A binder for this site on a putative DnaT-like domain-containing protein faced an awkward chemical problem. Much of the surface consisted of small greasy side chains and threonines, spread over helices and loops. The binder had to cover the nonpolar patches without stranding polar groups away from water or a hydrogen-bonding partner.

The target sequence: MALVIENGKVVPGADSFATAAELVTYATNFGKVIPVDEVAQESLLRRAALQMDAMPWKGKPVNRDQALAWPRVEVKRQGWVLRSDEIPPQIKAGQMALAAEIHADDLIAPETKTGAVVSETVGPISTTFAVASTSVSKPAATRQSYAQFAGLLESSSQVSLVRS

The starting design, an 82-residue minibinder: SLEEIYKMIMRGIMRKAENVYMEARRTAREYMRMIRQTKSPRERERLERELERKMRRFEREFNGYLRQQRMLIRLYEYLKSQ

Folding the sequences together gives this model.
Amino acid sequence: MALVIENGKVVPGADSFATAAELVTYATNFGKVIPVDEVAQESLLRRAALQMDAMPWKGKPVNRDQALAWPRVEVKRQGWVLRSDEIPPQIKAGQMALAAEIHADDLIAPETKTGAVVSETVGPISTTFAVASTSVSKPAATRQSYAQFAGLLESSSQVSLVRS
Amino acid sequence: SLEEIYKMIMRGIMRKAENVYMEARRTAREYMRMIRQTKSPRERERLERELERKMRRFEREFNGYLRQQRMLIRLYEYLKSQ
């Protein structure tokens, strides 16, 4: 029931890099709306981790059978091989950003998407309430989660974004 | 425990912030419906100005709750470090 945190030691059954408390701090610092209920926060973190498992990460898993895509070996960033016994801060931050983006998608009702009212009609308000419009439905290059993953994904993903 | 007290208080503030956010979305939805139905350019402009004023008020209130959340995080970190 509670999250099993992956800290770089290839934790059996791990389902998250960040805790619910860390997600609350992240959401507070970046003005993101997330569910108040801790179980719902944990669900978002699990959903984000599942999406991350499908991403084309550099390198390879430390263990073939590990629960999550990270930790990894043979990952180079700016010419340096990253440590394989810890989770890069960008992975944890990216997971929390993605969780908030998933929640923003959950909150977008059909009529809100149709009107784009929060972002199109009111200028200053759009910076705060545009959180709902920065959902996973936006191009990856514009999402905060993807900015955190920069340099950790294989180049084929970046080529796809340029072509679309 | 200190952590349990922190979580309880944080949930209360977060609930208030969530309520403001959801009311803002409901209000925006209502006004966009009226704007789409209005044929008068003058009335449409009036509705848009009203919506903008309401959204600015919601944003100020929402940001007020975010400030309370940040203060609580700082207090918790201080007390935990003692």
């Amino acid at each position: 029931m509670a999250l099993v945190i992956e800290n770089g030691k290839v934790v059996p059954g791990a389902d998250s890099f960040a805790t619910a408390a860390e997600l609350v701090t992240y959401a507070t610092n970046f003005g993101k709306v997330i569910p108040v209920d801790e179980v719902a926060q944990e669900s978002l973190l699990r959903r984000a981790a599942l999406q991350m498992d499908a991403m084309p990460w550099k390198g390879k898993p430390v263990n073939r059978d590990q629960a999550l895509a990270w930790p990894r070996v043979e990952v180079k960033r700016q010419g340096w091989v990253l440590r394989s016994d810890e989770i890069p801060p960008q992975i944890k931050a990216g997971q929390m950003a993605l969780a908030a983006e998933i929640h923003a998608d959950d909150l977008i009702a059909p009529e809100t998407k149709t009107g784009a009212v929060v972002s199109e009609t009111v200028g200053p308000i759009s910076t705060t309430f545009a959180v709902a419009s920065t959902s996973v439905s936006k191009p990856a290059a514009t999402r905060q989660s993807y900015a955190q993953f920069a340099g950790l994904l294989e180049s084929s993903s970046q080529v796809s974004l340029v072509r679309s | 425990s200190l952590e349990e007290i922190y979580k309880m208080i944080m949930r209360g503030i977060m609930r208030k912030a969530e309520n403001v956010y959801m009311e803002a979305r409901r209000t925006a939805r209502e006004y966009m419906r009226m704007i789409r139905q209005t044929k008068s350019p003058r009335e449409r402009e009036r509705l848009e100005r009203e919506l903008e004023r309401k959204m600015r008020r919601f944003e100020r209130e929402f940001n007020g709750y975010l400030r309370q959340q940040r203060m609580l995080i700082r207090l918790y970190e201080y007390l935990k470090s003692q």

All structures and binding outcomes here came from computation, with nothing measured.

In the starting model, the binder's first helix lay against the target's Val24, Val33, Ile34, Val36, Leu107 and Phe129. Its second helix ran past the target's Ile125, Thr128 and Phe129 and on to Gly31, Thr28 and Thr25. Each variant was built from the best design so far and compared with it.

## Glutamate at 21

With glutamate in place of Tyr21, predicted binding deteriorated sharply versus the starting design. The tyrosine, on the binder's first helix, had rested against the target's Val33 and Phe129, and the variant could not be placed on the target reliably. A carboxylate reaching into those nonpolar surroundings may have been costly, since charged groups give up their water reluctantly.

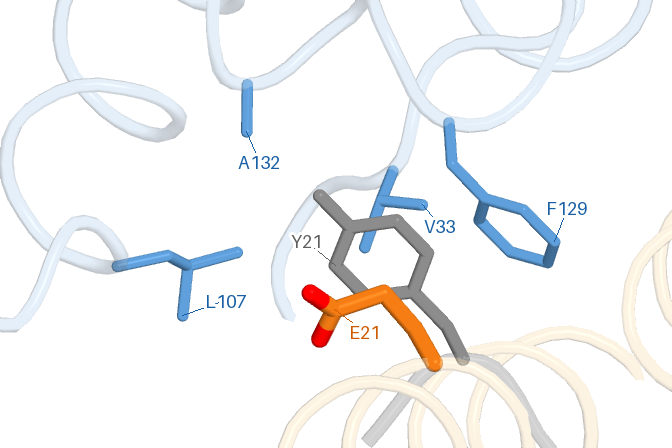
Glutamate in place of Tyr21, overlaid on the earlier pose near the target's Val33, Leu107 and Phe129, with the old side chain gray, the new one orange and target residues blue. Throughout, dashed lines are the polar contacts of just the one model drawn; only those that persist from model to model count as bonds in the text.

## Histidine at 58

Histidine in place of Phe58 seemed to diminish modelled affinity greatly. On the second helix, the phenylalanine had packed against the target's Phe129, whereas the variant had no dependable bound structure. Histidine is aromatic too, but smaller and more polar, and was perhaps a poor partner for a hydrocarbon ring.

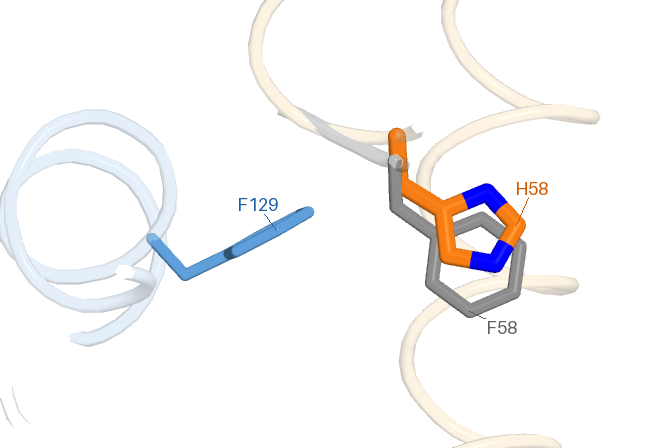
Histidine in place of Phe58, beside the target's Phe129.

## Tyrosine at 52, leucine at 55

For the variant with tyrosine in place of Glu52 and leucine in place of Met55, binding was expected to be much weaker than the starting design's. Both positions lay on the second helix, where Glu52 had grazed the target's Val122 and Met55 had leaned on its Ile125. No convincing complex emerged. A bulky ring or a branched, less flexible leucine could each have disturbed the fit, but their effects could not be separated.

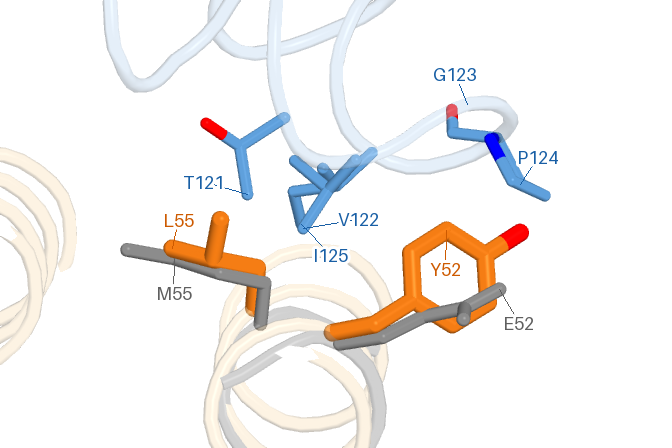
Tyrosine in place of Glu52 and leucine in place of Met55, overlaid on the earlier pose near the target's Val122, Pro124 and Ile125.

## Phenylalanine at 6

With phenylalanine in place of Tyr6, affinity was estimated to be far lower than the starting design's. This first-helix tyrosine had only brushed the target's Val24, and the mutation removed just a hydroxyl, yet the binding position became uncertain. So slight a contact did not explain the loss.

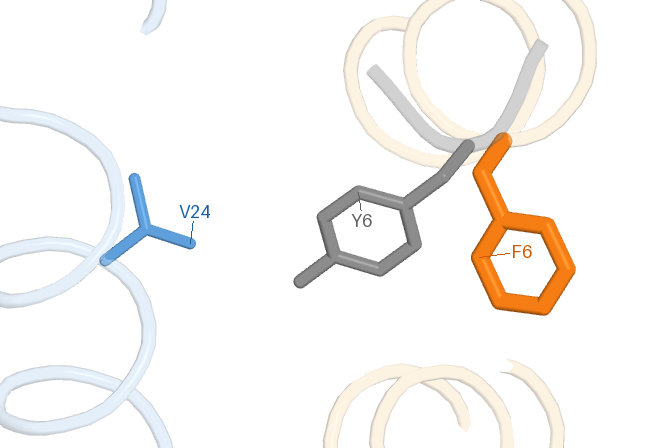
Phenylalanine in place of Tyr6, overlaid on the earlier pose near the target's Val24.

## Isoleucine at 52

As for isoleucine in place of Glu52, the binder ended up binding much worse in the prediction. Isoleucine might look a natural neighbor for the target's Val122, which the glutamate had just reached, but the model found no trustworthy arrangement. This position at the edge of the interface may have been better served by a side chain comfortable in water.

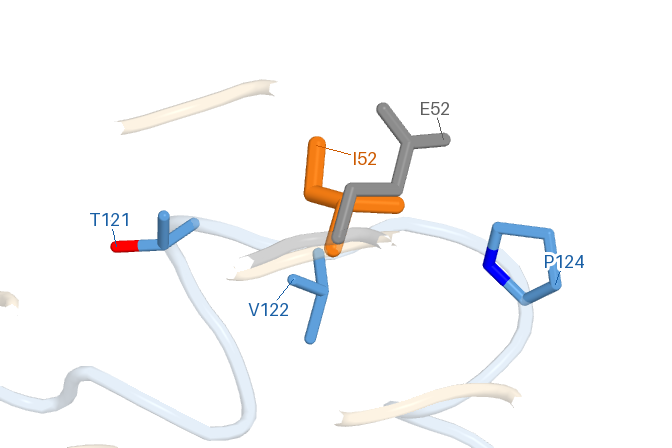
Isoleucine in place of Glu52, overlaid on the earlier pose near the target's Thr121, Val122 and Pro124.

## Tyrosine at 52, leucine at 63

Putting tyrosine in place of Glu52 and leucine in place of Asn63 sent predicted binding steeply down. These second-helix residues had made only glancing contact with the target's Val122 and Thr128, respectively, and the variant lacked a reliable pose. Every variant that replaced Glu52 fared badly, which suggested a role for the glutamate, though the leucine could also have contributed here.

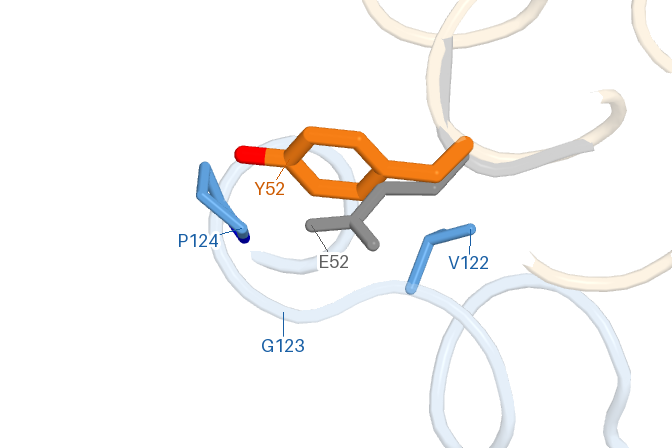
Tyrosine in place of Glu52, overlaid on the earlier pose near the target's Val122, Gly123 and Pro124.

## Leucine at 18

With leucine in place of Glu18, computed binding deteriorated badly versus the starting design. From the first helix, the glutamate had skimmed the target's loop at Ile34, Pro35 and Val36. Leucine matched those side chains on paper, but no credible complex formed in the model. A loop also presents polar backbone, which may have made this a poor place for extra grease.

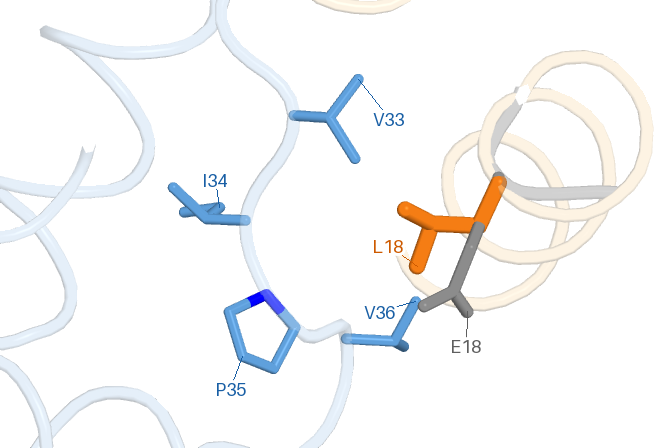
Leucine in place of Glu18, overlaid on the earlier pose beside the target's Ile34, Pro35 and Val36.

## Histidine at 62

Histidine in place of Phe62 seemed to cut predicted affinity severely. This second-helix ring had nestled among the target's Val33, Thr128 and Phe129, and without it the binder's placement was doubtful. Histidine's ring nitrogens need water or hydrogen-bonding partners, which this largely nonpolar patch probably supplied poorly.

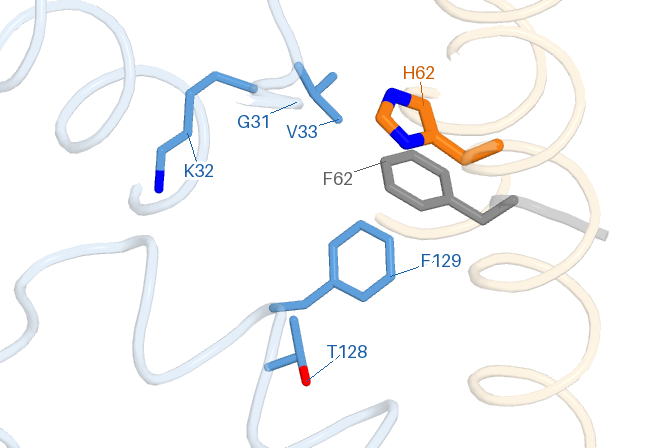
Histidine in place of Phe62, among the target's Val33, Thr128 and Phe129.

## Isoleucine at 29

For the variant with isoleucine in place of Arg29, we'd have expected far weaker binding than the starting design's. The arginine, on the first helix, had no consistent contact with the target, yet the variant gave no settled pose. The contacts offered no explanation, although swapping a charged, helix-friendly residue for a beta-branched one can affect a binder's own structure.

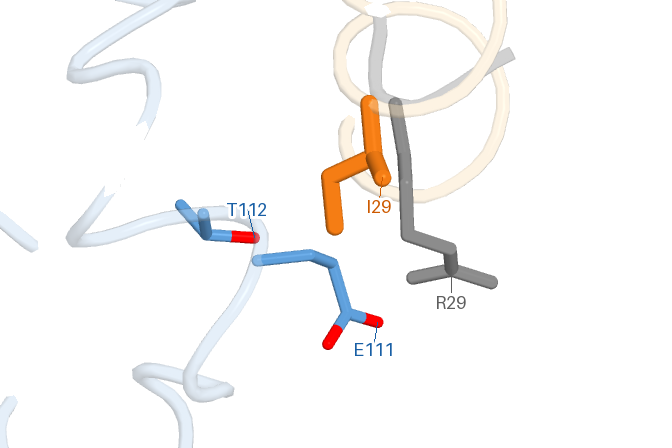
Isoleucine in place of Arg29, overlaid on the earlier pose near the target's Glu111 and Thr112.

## Aspartate at 21

With aspartate in place of Tyr21, affinity was estimated to be higher than the starting design's. Aspartate kept the contact with the target's Val33 but gave up Phe129, and the binder shifted. Its Ala24 also left the target's Phe129, and its Arg25 lost a hydrogen bond to the backbone of the target's Leu107.

Those losses did not explain a gain. Since glutamate had carried the same charge and done badly, length may have mattered, with the shorter side chain allowing a different seating. This variant became the best design so far.

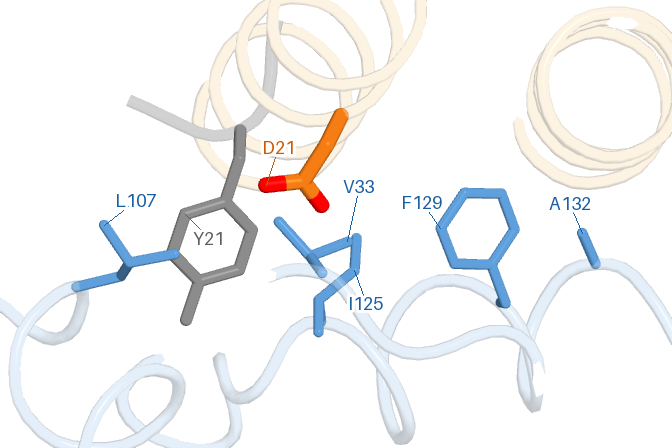
Aspartate in place of Tyr21, with the target's Val33, Leu107 and Phe129.

## Leucine at 22, tyrosine at 58

As for leucine in place of Met22 together with tyrosine in place of Phe58, the binder was predicted to bind better than the best design so far. In the shifted pose, neither original residue had touched the target steadily. Leu22, on the first helix, did not either, while Tyr58 reached the target's Phe129. That ring contact was a possible benefit, but this variant alone could not assign the credit. Both mutations were carried forward along with Asp21.

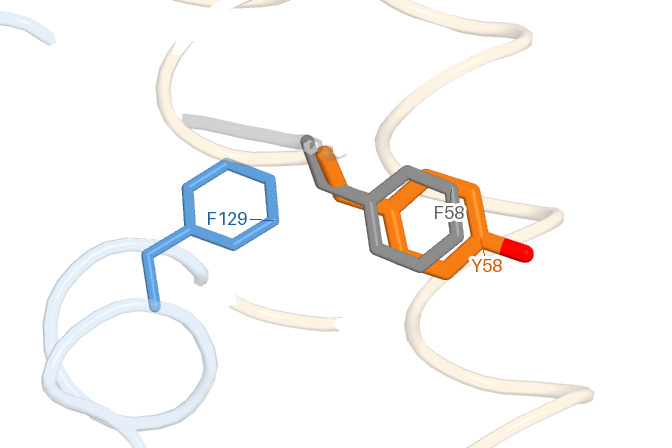
Tyrosine in place of Phe58, beside the target's Phe129.

## Leucine at 21 and 59

Putting leucine in place of both Asp21 and Glu59 drove modelled binding far below that of the best design so far. Asp21 had lain against the target's Val33, and Glu59, on the second helix, against its Phe129. Despite those nonpolar neighbors, the greasier variant could not be positioned with confidence. Either mutation might have upset the shifted seating.

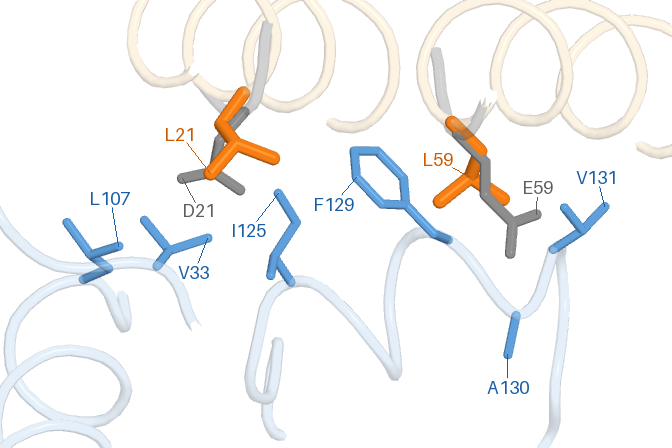
Leucine in place of Asp21 and Glu59, overlaid on the earlier pose near the target's Val33, Ile125 and Phe129.

## Glutamine at 67

With glutamine in place of Arg67, predicted binding held steady versus the best design so far. Neither side chain made lasting contact with the target from this spot on the second helix, so the positive charge appeared dispensable. The mutation was not kept.

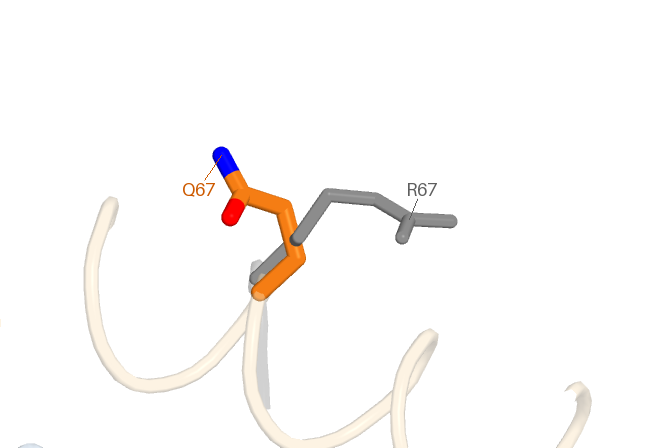
Glutamine in place of Arg67, with no target residue close enough to be drawn.

## Alanine at 69

Alanine in place of Gln69 seemed to diminish computed affinity greatly. The second-helix glutamine had both packed against the target's Thr28 and hydrogen-bonded to it. Alanine still touched the threonine, but its methyl group could not supply the bond. That missing polar interaction was the likeliest cause, perhaps compounded by the smaller size.

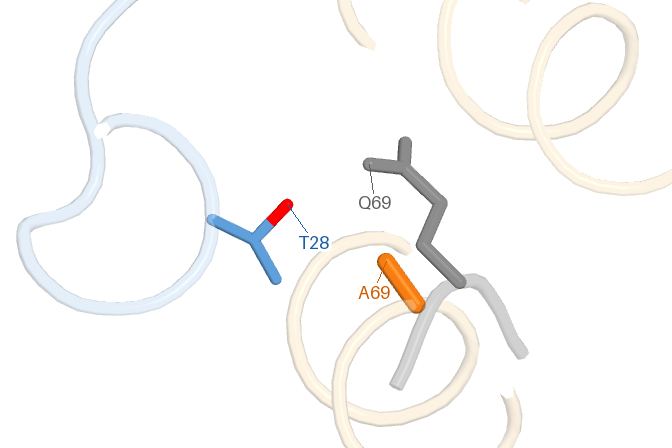
Alanine in place of Gln69, beside the target's Thr28.

## Phenylalanine at 58

For the variant with phenylalanine back in place of Tyr58, binding was expected to be on par with that of the best design so far. Tyrosine had packed against the target's Phe129, while phenylalanine merely grazed its Ile125. The tyrosine's contact therefore looked unnecessary, hinting that Leu22 had contributed to the earlier gain by some indirect route. Tyr58 stayed in the design.

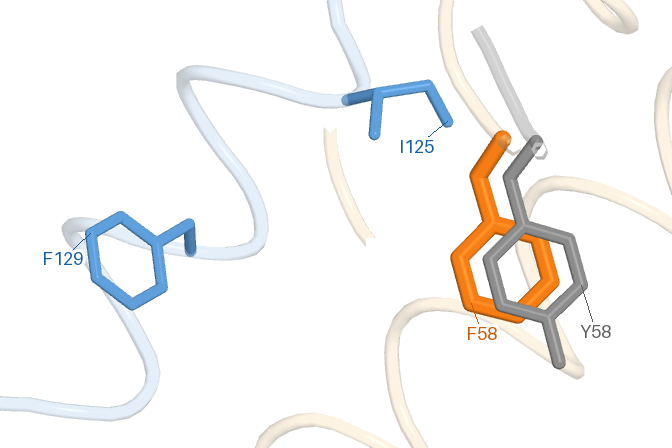
Phenylalanine in place of Tyr58, near the target's Ile125 and Phe129.

## Lysine at 11

With lysine in place of Arg11, affinity was estimated to be close to that of the best design so far. Both residues lay against the target's Val36 from the first helix. Each has a long hydrocarbon stem beneath its positive charge, which was probably what the valine needed. Arginine was retained.

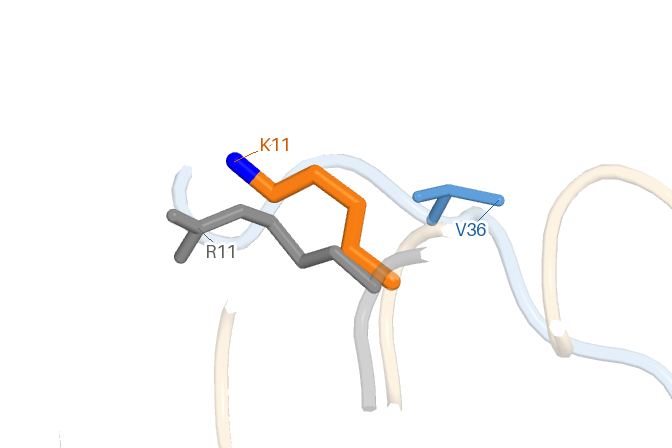
Lysine in place of Arg11, against the target's Val36.

## Phenylalanine at 18

As for phenylalanine in place of Glu18, the binder ended up with much worse predicted binding than the best design so far. The glutamate had by then settled against the target's Val36, and the variant yielded no reliable complex. Taken with the earlier leucine, this suggested that a flexible, polar-tipped side chain suited the loop better than a bulky hydrophobe.

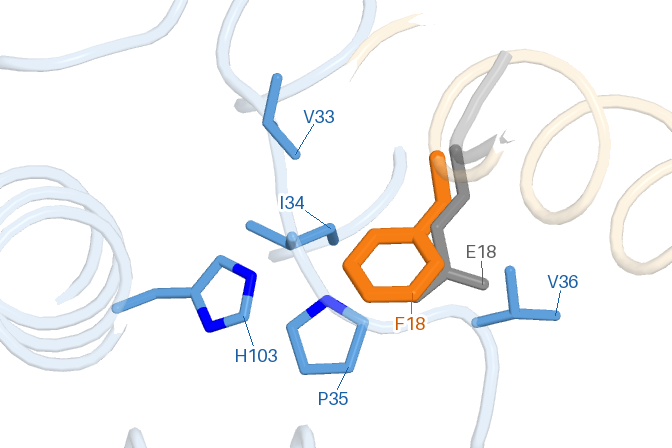
Phenylalanine in place of Glu18, overlaid on the earlier pose near the target's Ile34, Pro35, Val36 and His103.

## Asparagine at 66

Putting asparagine in place of Leu66 raised predicted binding above that of the best design so far. The second-helix leucine had rested on the target's Gly31, whereas asparagine hydrogen-bonded to the backbone of its Thr28. The binder shifted, and its Phe62 took up contact with that glycine. The mutation plausibly helped by satisfying a backbone polar group while a neighbor covered the surface leucine had left. It was kept.

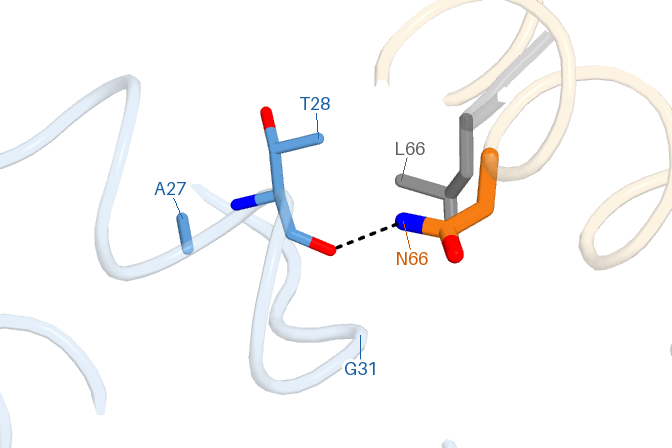
Asparagine in place of Leu66, with the target's Ala27, Thr28 and Gly31.

## What the target asked of a binder

The best design overall carried Asp21, Leu22, Tyr58 and Asn66. It had a confidently modelled interface and was predicted to bind far better than the starting design.

Its sequence: SLEEIYKMIMRGIMRKAENVDLEARRTAREYMRMIRQTKSPRERERLERELERKMRRYEREFNGYNRQQRMLIRLYEYLKSQ

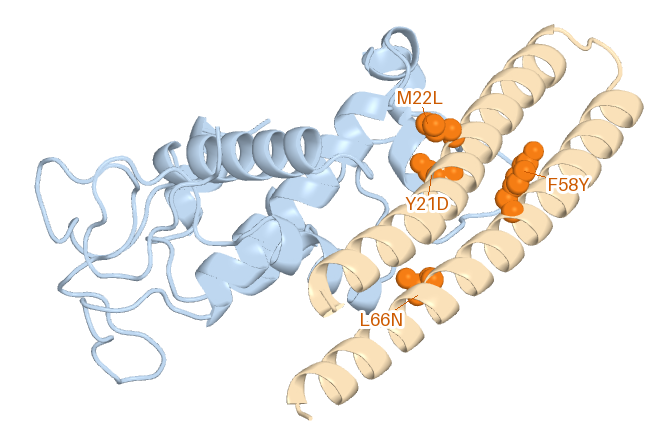
The final complex, with the target pale blue, the binder pale orange and side chains that differ from the start shown as orange spheres.

The predictions favored polar partners around the target's Thr28, with the binder's Gln69 and Asn66 supplying hydrogen bonds and Arg70 and Ile73 packing alongside. They also favored nonpolar cover nearby: Phe62 lay over the target's Gly31 and Val33, while Met10 and Met14 covered its Val24, though the methionines were never varied. Against the target's Val36, arginine or lysine served at binder position 11, and glutamate was preferred at 18. At binder position 21, short aspartate beat both tyrosine and glutamate, and at 58 either phenylalanine or tyrosine sufficed.

The predictions argued against histidine at 58 or 62, alanine at 69, and hydrophobic replacements for the binder's Glu18, Arg29 or Glu52. Even Tyr6, with almost no contact, was best left alone. Despite the site's greasy appearance, the models favored well-placed polar side chains beside the existing packing over added hydrophobic bulk.